# Fitting an antibody to the charged helices of RelE

This site on the bacterial addiction module toxin RelE is mostly helical and crowded with lysines and acidic residues. A binder must make close contact with their long, flexible side chains while compensating for any charge it shields from water.

Target sequence: MHRLLFTTQAKKDYEALHGKLKAQVDKGLERICKNPHVGKPLGGELKGSRSERVSSFRIIYRIYEKTVEVLVLVIEHRKSVYGGH

Starting antibody Fv: VH: EVQLQESGPSLVKPSQTLSLTCSVTGDSISNFFWSWIRKFPGNKLEYMGYISLGGKTSYHPSLKSRISITRDTSKNQYYLQLNSVTTEDTATYYCASYRGDVWGAGTTVTVSS VL: DIVLTQSPATLSVTPGDSVSLSCRASQSVDDFLHWYQQKSHESPRLLIKYASESLSGIPSRFSGSGSGTDFTLSINSVETEDFGMYFCQQILDNVGTFGGGTKLEIK

Structure prediction before any mutation:
Amino acid sequence: MHRLLFTTQAKKDYEALHGKLKAQVDKGLERICKNPHVGKPLGGELKGSRSERVSSFRIIYRIYEKTVEVLVLVIEHRKSVYGGH
Amino acid sequence: EVQLQESGPSLVKPSQTLSLTCSVTGDSISNFFWSWIRKFPGNKLEYMGYISLGGKTSYHPSLKSRISITRDTSKNQYYLQLNSVTTEDTATYYCASYRGDVWGAGTTVTVSS
Amino acid sequence: DIVLTQSPATLSVTPGDSVSLSCRASQSVDDFLHWYQQKSHESPRLLIKYASESLSGIPSRFSGSGSGTDFTLSINSVETEDFGMYFCQQILDNVGTFGGGTKLEIK
């Protein structure tokens, strides 16, 4: 299993989770740790990252195979509008 | 390897505050969620609450008015404070990881005059 | 409030028997249910995650099944080291409710 690491933003995102959504995200993080390639590869500005869907949210992360680590970048609502404040 | 150990008094008088410490080794407490669970006489388990990796708390509704979970990241410890205890708070208290995969050995607290 | 009801309260068996322990939820918890074992003088030990997910270091004779409201922990060919308490826990919400437990004891 890969070790989970969190960016400062991802720690804030994870801390804000409550109830069923937190349980679903925790299960998603466990899936990623068991098989980091379950998420879809991302392109564009997020190239090199992957996205794992969890309910209405997604977990965006990077894999570091040499150190057997997963870095969670953000946990965010799908279809969120970027570019606003 | 992560390890947890509870410490605190074994006897507390009714109406006083029960204070326990969980010492964590093998990882930083800032990286995970951490819980307090207790086991009553008669083998009933109660999930008391947790503290998040950012220091936010969530408490069992029946304890909300008298429970406090805090931490000191420099000591790698987190704490349970339970106010206004009664004999019904007599239990073995465990600290545990939020996911339930690591538990302390437990500490038995008796609330008695 | 989610209530978990475990049955039977006590189960007396001979080593080598295969057994099933029940946990029923008052409302659906999907598969957000864990199983724990607690032997005398020990802390609880996580056996099964998410109703049926096996764990490294847990003997393969332990398995879990079910979803929604009805869950089963199965032990194929009970060994003498398996006697003790078994608890289910729902992890759907932040309350984290435990069942009342099933005591597995030698016949």

HC and LC denote the binder's heavy and light chains, each numbered sequentially, and residues without either prefix belong to the target. All structures and outcomes here were computed, with designs judged at their predicted interfaces rather than by experiment. Each variant was compared with the parent sequence, the best design at that point.

## The contacts around E30 and Y14

HC K56->Y/LC Y50->W was computed to be strongly unfavorable. HC K56 had rested against E15, while LC Y50, in CDR-L2, had packed against K27 and E30 and hydrogen-bonded to E30. Tryptophan is bulkier and lacks the hydroxyl, but the variant could not be placed reliably, and neither mutation could be blamed alone.

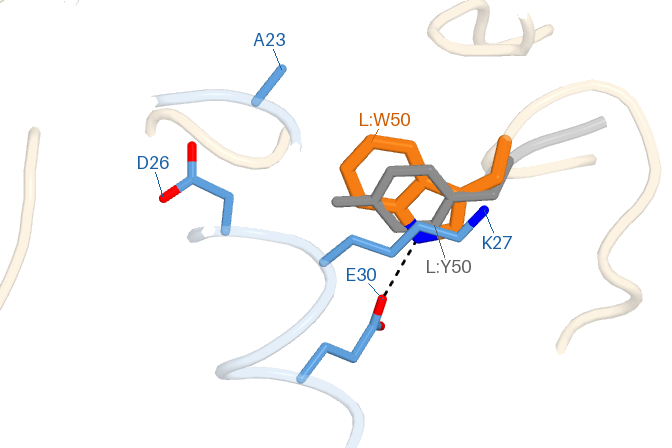
LC Y50->W is shown near K27 and E30, with the old side chain gray, the new one orange and target residues blue. Only one of the repeated predictions is pictured each time, with dashes for its possible hydrogen bonds; the text counts only contacts that most of the models share.

With LC Y50->D alone, the modelled interface deteriorated sharply, and the binding geometry was again uncertain. Aspartate removed the ring and introduced a negative charge where the parent met E30, plausibly costing both packing and electrostatic fit.

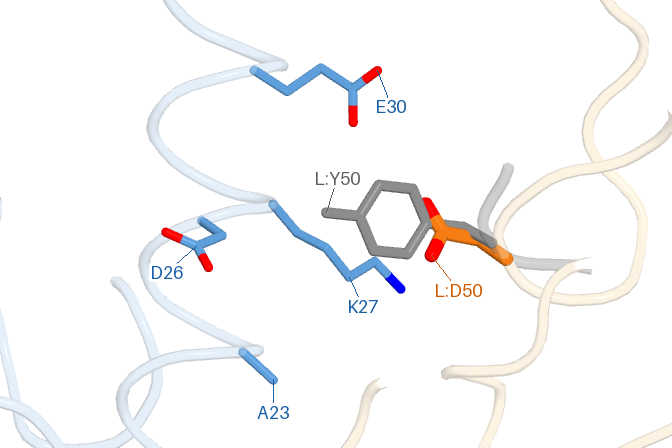
LC Y50->D is shown with A23, D26, K27 and E30.

HC D27->Q/HC L53->A ranked far lower. HC D27 had only grazed R3, whereas HC L53, in CDR-H2, had lain against K11 and Y14. Shortening the leucine may have removed useful hydrophobic contact, although the paired mutations and lack of a dependable model left this unresolved.

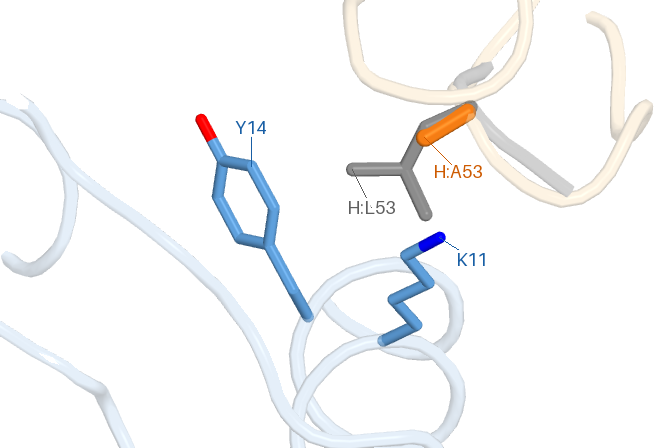
HC L53->A is shown near K11 and Y14, with the variant laid onto the earlier design's pose.

## The light chain along the helix

LC L92->S/LC N94->S left the ranking essentially unchanged. In CDR-L3, LC L92 exchanged its packing on K20 for a backbone-to-backbone hydrogen bond with that residue, and LC N94 lost its faint contact with G19. The small changes may have balanced out, and the parent sequence was kept.

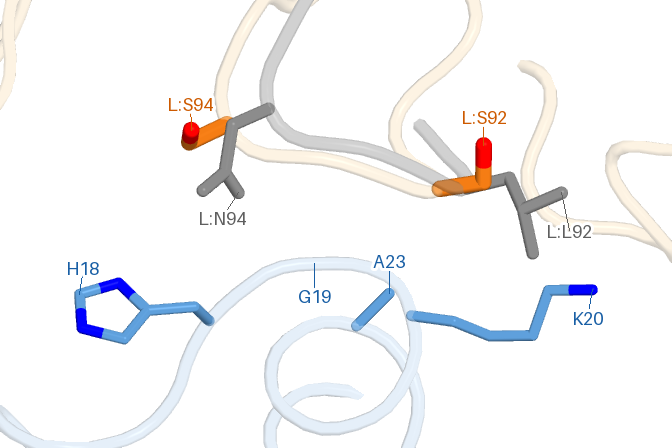
LC L92->S/LC N94->S is shown with H18, G19, K20 and A23.

LC Y50->F was predicted to impair binding severely and yielded no trustworthy placement. Phenylalanine keeps the ring and removes only the hydroxyl, making this an informative comparison. The hydrogen bond to E30 therefore seemed important, consistent with the tryptophan and aspartate variants.

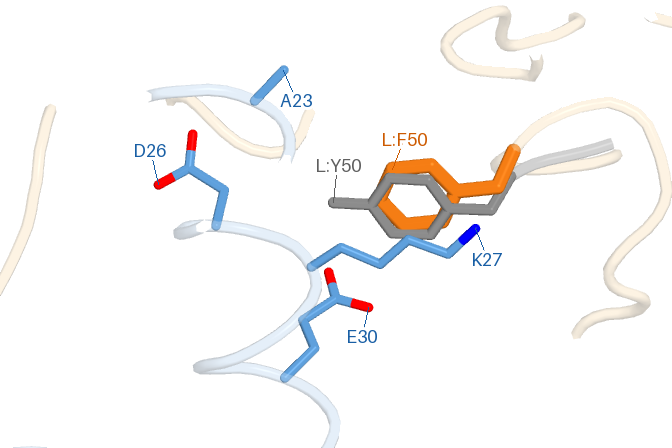
LC Y50->F is shown with A23, D26, K27 and E30.

The double mutation LC F32->I/LC I91->Y ranked much lower. LC F32, in CDR-L1, had covered A23, Q24 and K27, while LC I91 had just reached A23. Losing a flat ring or crowding in a new one could each have disturbed the fit, but the predicted complex was too uncertain to say.

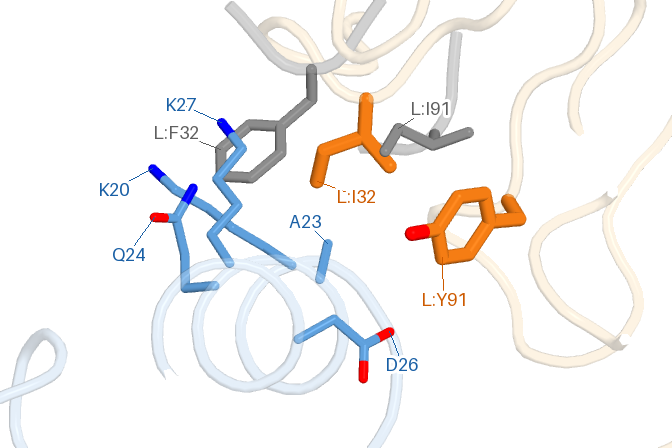
LC F32->I/LC I91->Y is shown with K20, A23, Q24, D26 and K27.

## The heavy chain between K11 and K22

HC F33->E/HC G54->M was computed to be strongly favorable. HC F33, in CDR-H1, had packed against Y14 and K22. The glutamate still lay against Y14, but also hydrogen-bonded to it and formed a salt bridge with K22, despite sitting near the like-charged D26.

In CDR-H2, HC G54 had scarcely reached E15, whereas methionine spread across K11, K12 and E15. Its flexible, nonpolar side chain suits the hydrocarbon stems of these charged residues. Either mutation could have contributed, and both entered the parent sequence.

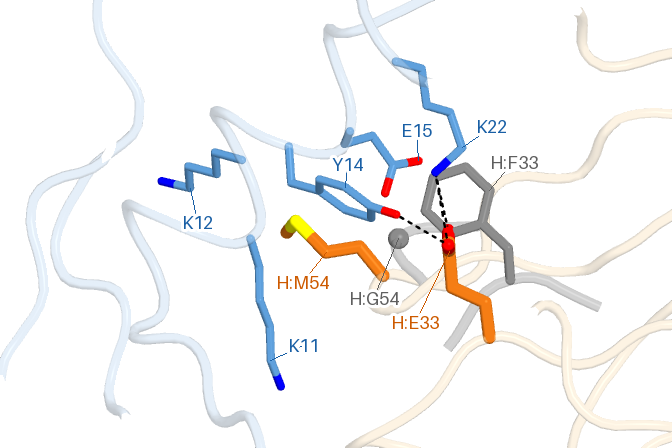
HC F33->E/HC G54->M is shown with K11, K12, Y14, E15 and K22.

## The light chain facing K27 and K34

LC S54->T made no appreciable difference to the ranking. The CDR-L2 serine had brushed K34, and threonine made no consistent contact, suggesting a peripheral position. A backbone hydrogen bond between LC L92 and K20 also disappeared. The mutation was not kept.

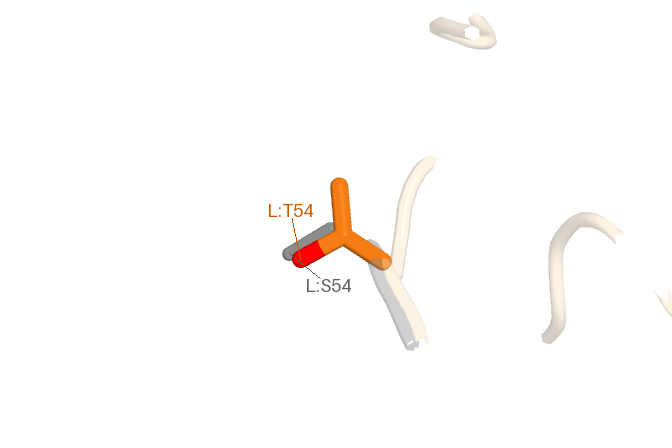
LC S54->T is shown with no target residue close enough to draw.

For LC F32->I/LC E53->P, the modelled interface deteriorated greatly. Neither new residue held a stable contact, so the packing on A23, Q24 and K27 and the LC E53 salt bridge to K34 were gone. Elsewhere, LC Y50 lost its hydrogen bond to E30, and HC E33 and HC M54 lost some packing. Both variants containing LC I32 had now fared poorly, hinting that the ring mattered, though proline could also have distorted CDR-L2.

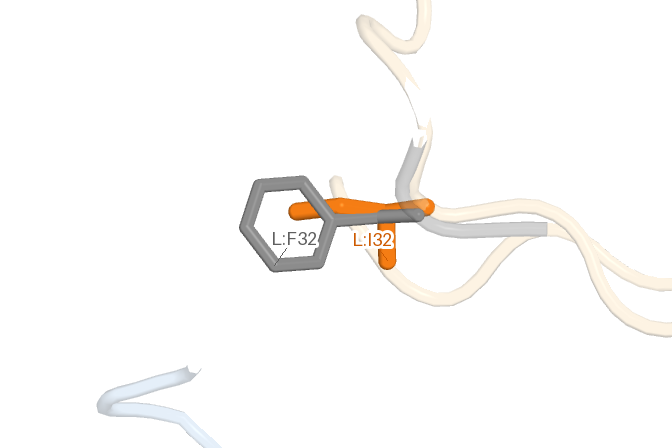
LC F32->I is shown with the old binder laid onto the new pose and no target residue near enough to draw.

HC S30->G/LC D31->Y was predicted to impair binding greatly. Contact between HC position 30 and K11 stayed marginal, while tyrosine replaced the LC D31 salt bridge to K27 with packing. LC E53 picked up K27 and LC F32 gained contact with K20, but E30 lost its interactions with LC Y50 and its salt bridge to HC R99. The tyrosine may have shifted this network, although glycine's added flexibility could not be excluded.

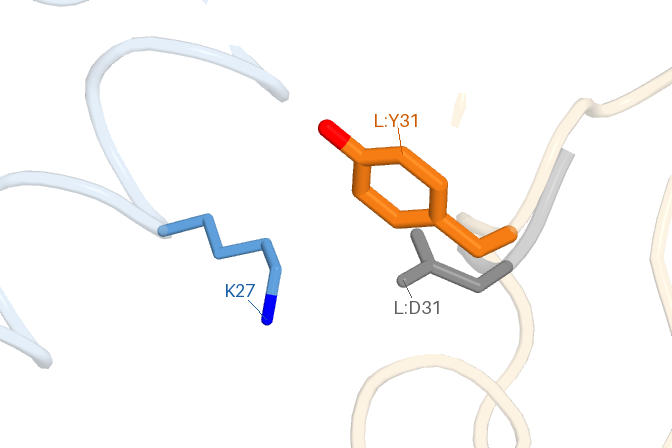
LC D31->Y is shown beside K27.

## The H18 loop and neighboring K22

LC N94->D ranked higher. Asparagine had only skimmed H18, G19 and K22, whereas aspartate packed against H18 and hydrogen-bonded to both H18 and the G19 backbone. A carboxylate is a stronger hydrogen-bond acceptor than an amide, which may explain why it engaged this loop when asparagine and serine had not.

HC S30 also gained a backbone hydrogen bond to K11, while the HC R99 salt bridge to E30 and the LC L92 backbone bond to K20 were lost. This variant became the parent sequence.

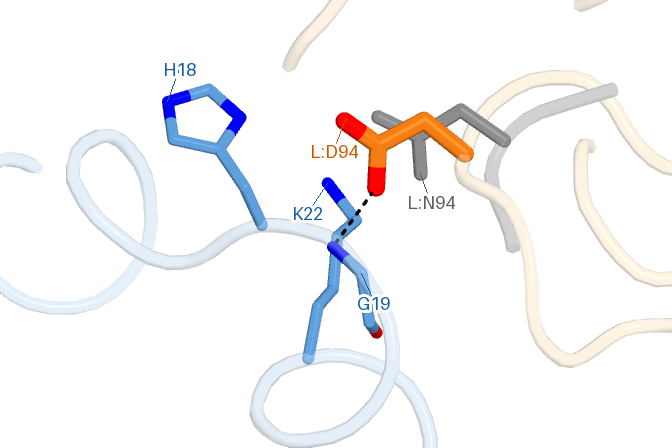
LC N94->D is shown with H18, G19 and K22.

The reversion HC E33->F was computed to be highly unfavorable. The ring packed against Y14 and K22 again, but the hydrogen bond and salt bridge vanished. HC Y98 gained a hydrogen bond to K22, and HC L53 lost contact with F6. Because HC M54 remained, this comparison showed that the glutamate mattered in its own right, probably by compensating the charge of K22.

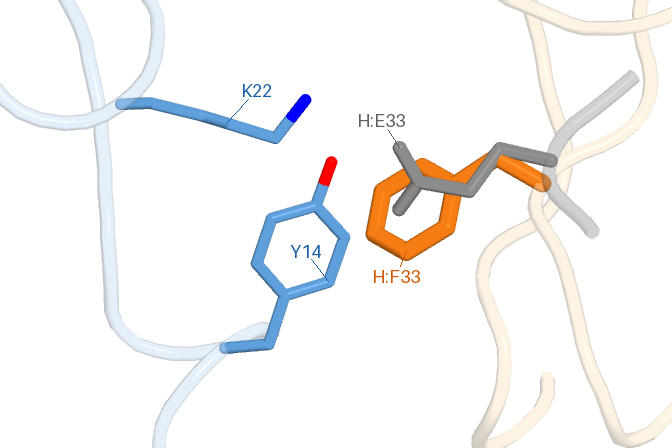
HC E33->F is shown with Y14 and K22.

HC Y98->N/LC D30->N ranked far below the parent. The CDR-H3 tyrosine had packed against K22 and the CDR-L1 aspartate had paired with K20, but the asparagines hardly reached either lysine. LC Y50 also lost its hydrogen bond to E30. Lost packing, lost charge pairing or both could have been responsible.

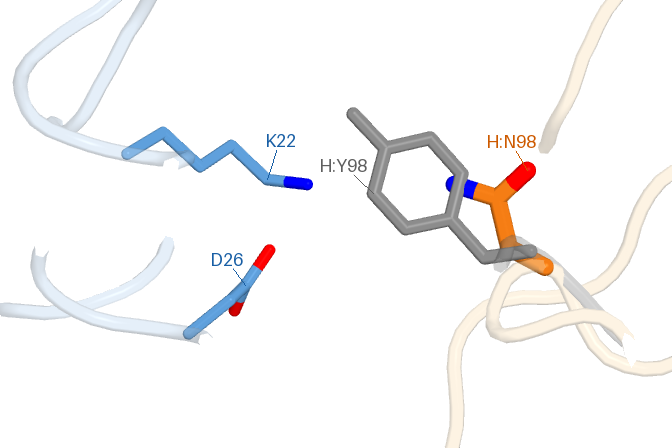
HC Y98->N is shown with K22 and D26.

## CDR-H1 and CDR-H2 around Y14

HC S30->T was computed to be roughly neutral. The hydrogen bond to K11 persisted, as expected for a contact made through the binder's backbone. The parent's serine stayed.

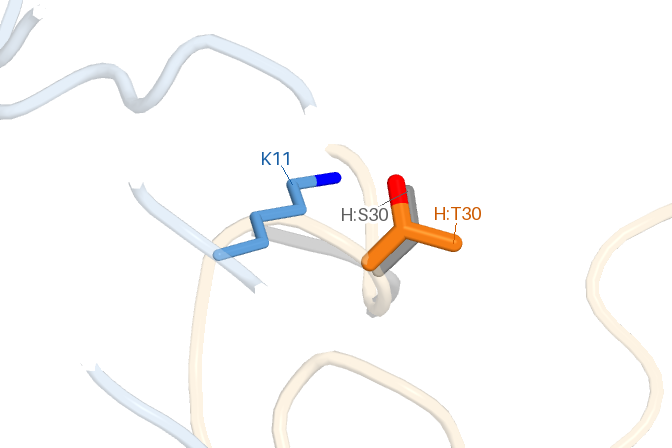
HC S30->T is shown beside K11.

With HC E33->D, predicted binding hardly changed. The shorter acid gave up its packing and hydrogen bond with Y14 but retained the K22 salt bridge and, like glutamate, sat near E15. Together with the phenylalanine result, this suggested that negative charge mattered more than contact with Y14. Glutamate was retained.

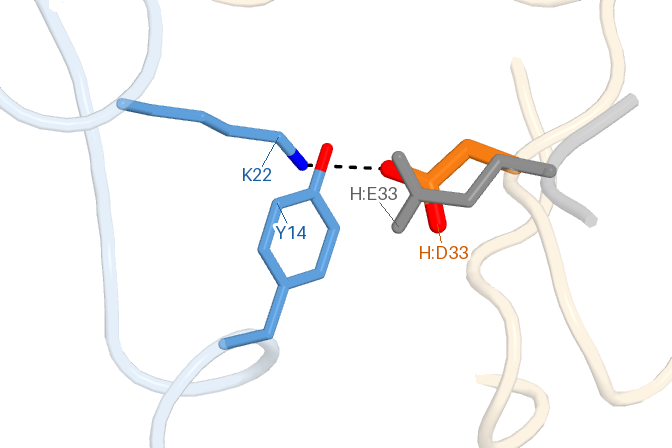
HC E33->D is shown with Y14 and K22.

HC K56->E ranked about level with the parent and was not adopted. Lysine had packed against E15 without forming a salt bridge, and glutamate made only glancing contact. Tolerance of a charge reversal suggested that this position contributed little.

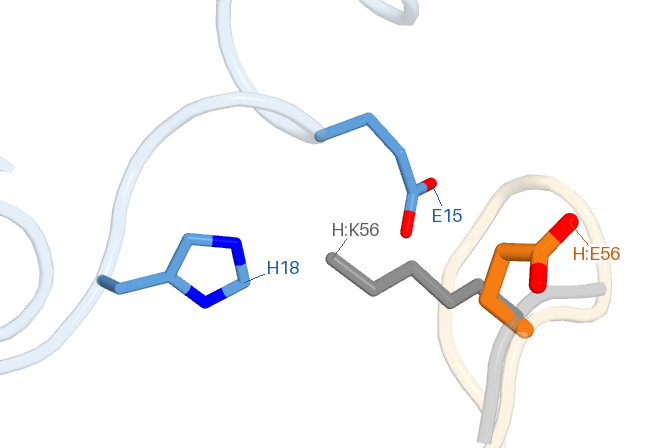
HC K56->E is shown with E15 and H18.

## What the RelE surface asks of a binder

The best design carried HC F33->E/HC G54->M/LC N94->D. It ranked far above the starting antibody, and its interface was predicted with confidence.

Final sequence: VH: EVQLQESGPSLVKPSQTLSLTCSVTGDSISNFEWSWIRKFPGNKLEYMGYISLMGKTSYHPSLKSRISITRDTSKNQYYLQLNSVTTEDTATYYCASYRGDVWGAGTTVTVSS VL: DIVLTQSPATLSVTPGDSVSLSCRASQSVDDFLHWYQQKSHESPRLLIKYASESLSGIPSRFSGSGSGTDFTLSINSVETEDFGMYFCQQILDDVGTFGGGTKLEIK

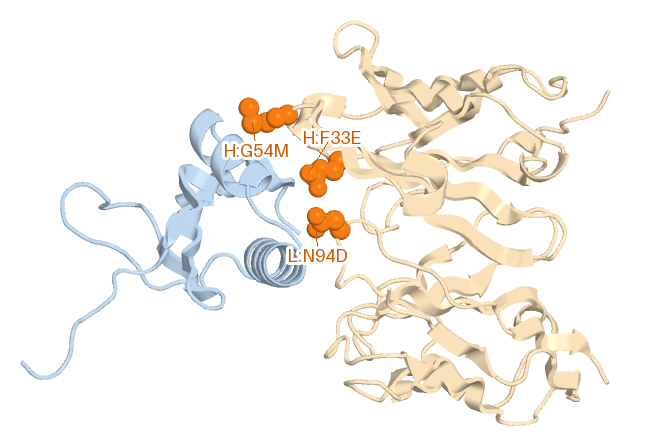
The final complex is shown with the target pale blue, the binder pale orange and side chains that differ from the start as orange spheres.

The predictions most clearly favor an acid at HC 33 facing K22, tyrosine at LC 50 bonding to E30, and aspartate at LC 94 engaging H18 and G19.

With less certainty, since these were changed only in pairs, they favor hydrophobic contact from HC L53 and HC M54 around K11 to E15, and rings at HC Y98 and LC F32 against K22 and A23 to K27. The same caution applies to LC D30, LC D31 and LC E53, which paired with K20, K27 and K34. HC 30, HC 56, LC 54 and LC 92 tolerated some substitution.

The predictions argue against removing the LC Y50 hydroxyl, shrinking the aromatic contacts, or replacing a lysine's acidic partner with a ring that supplies only packing.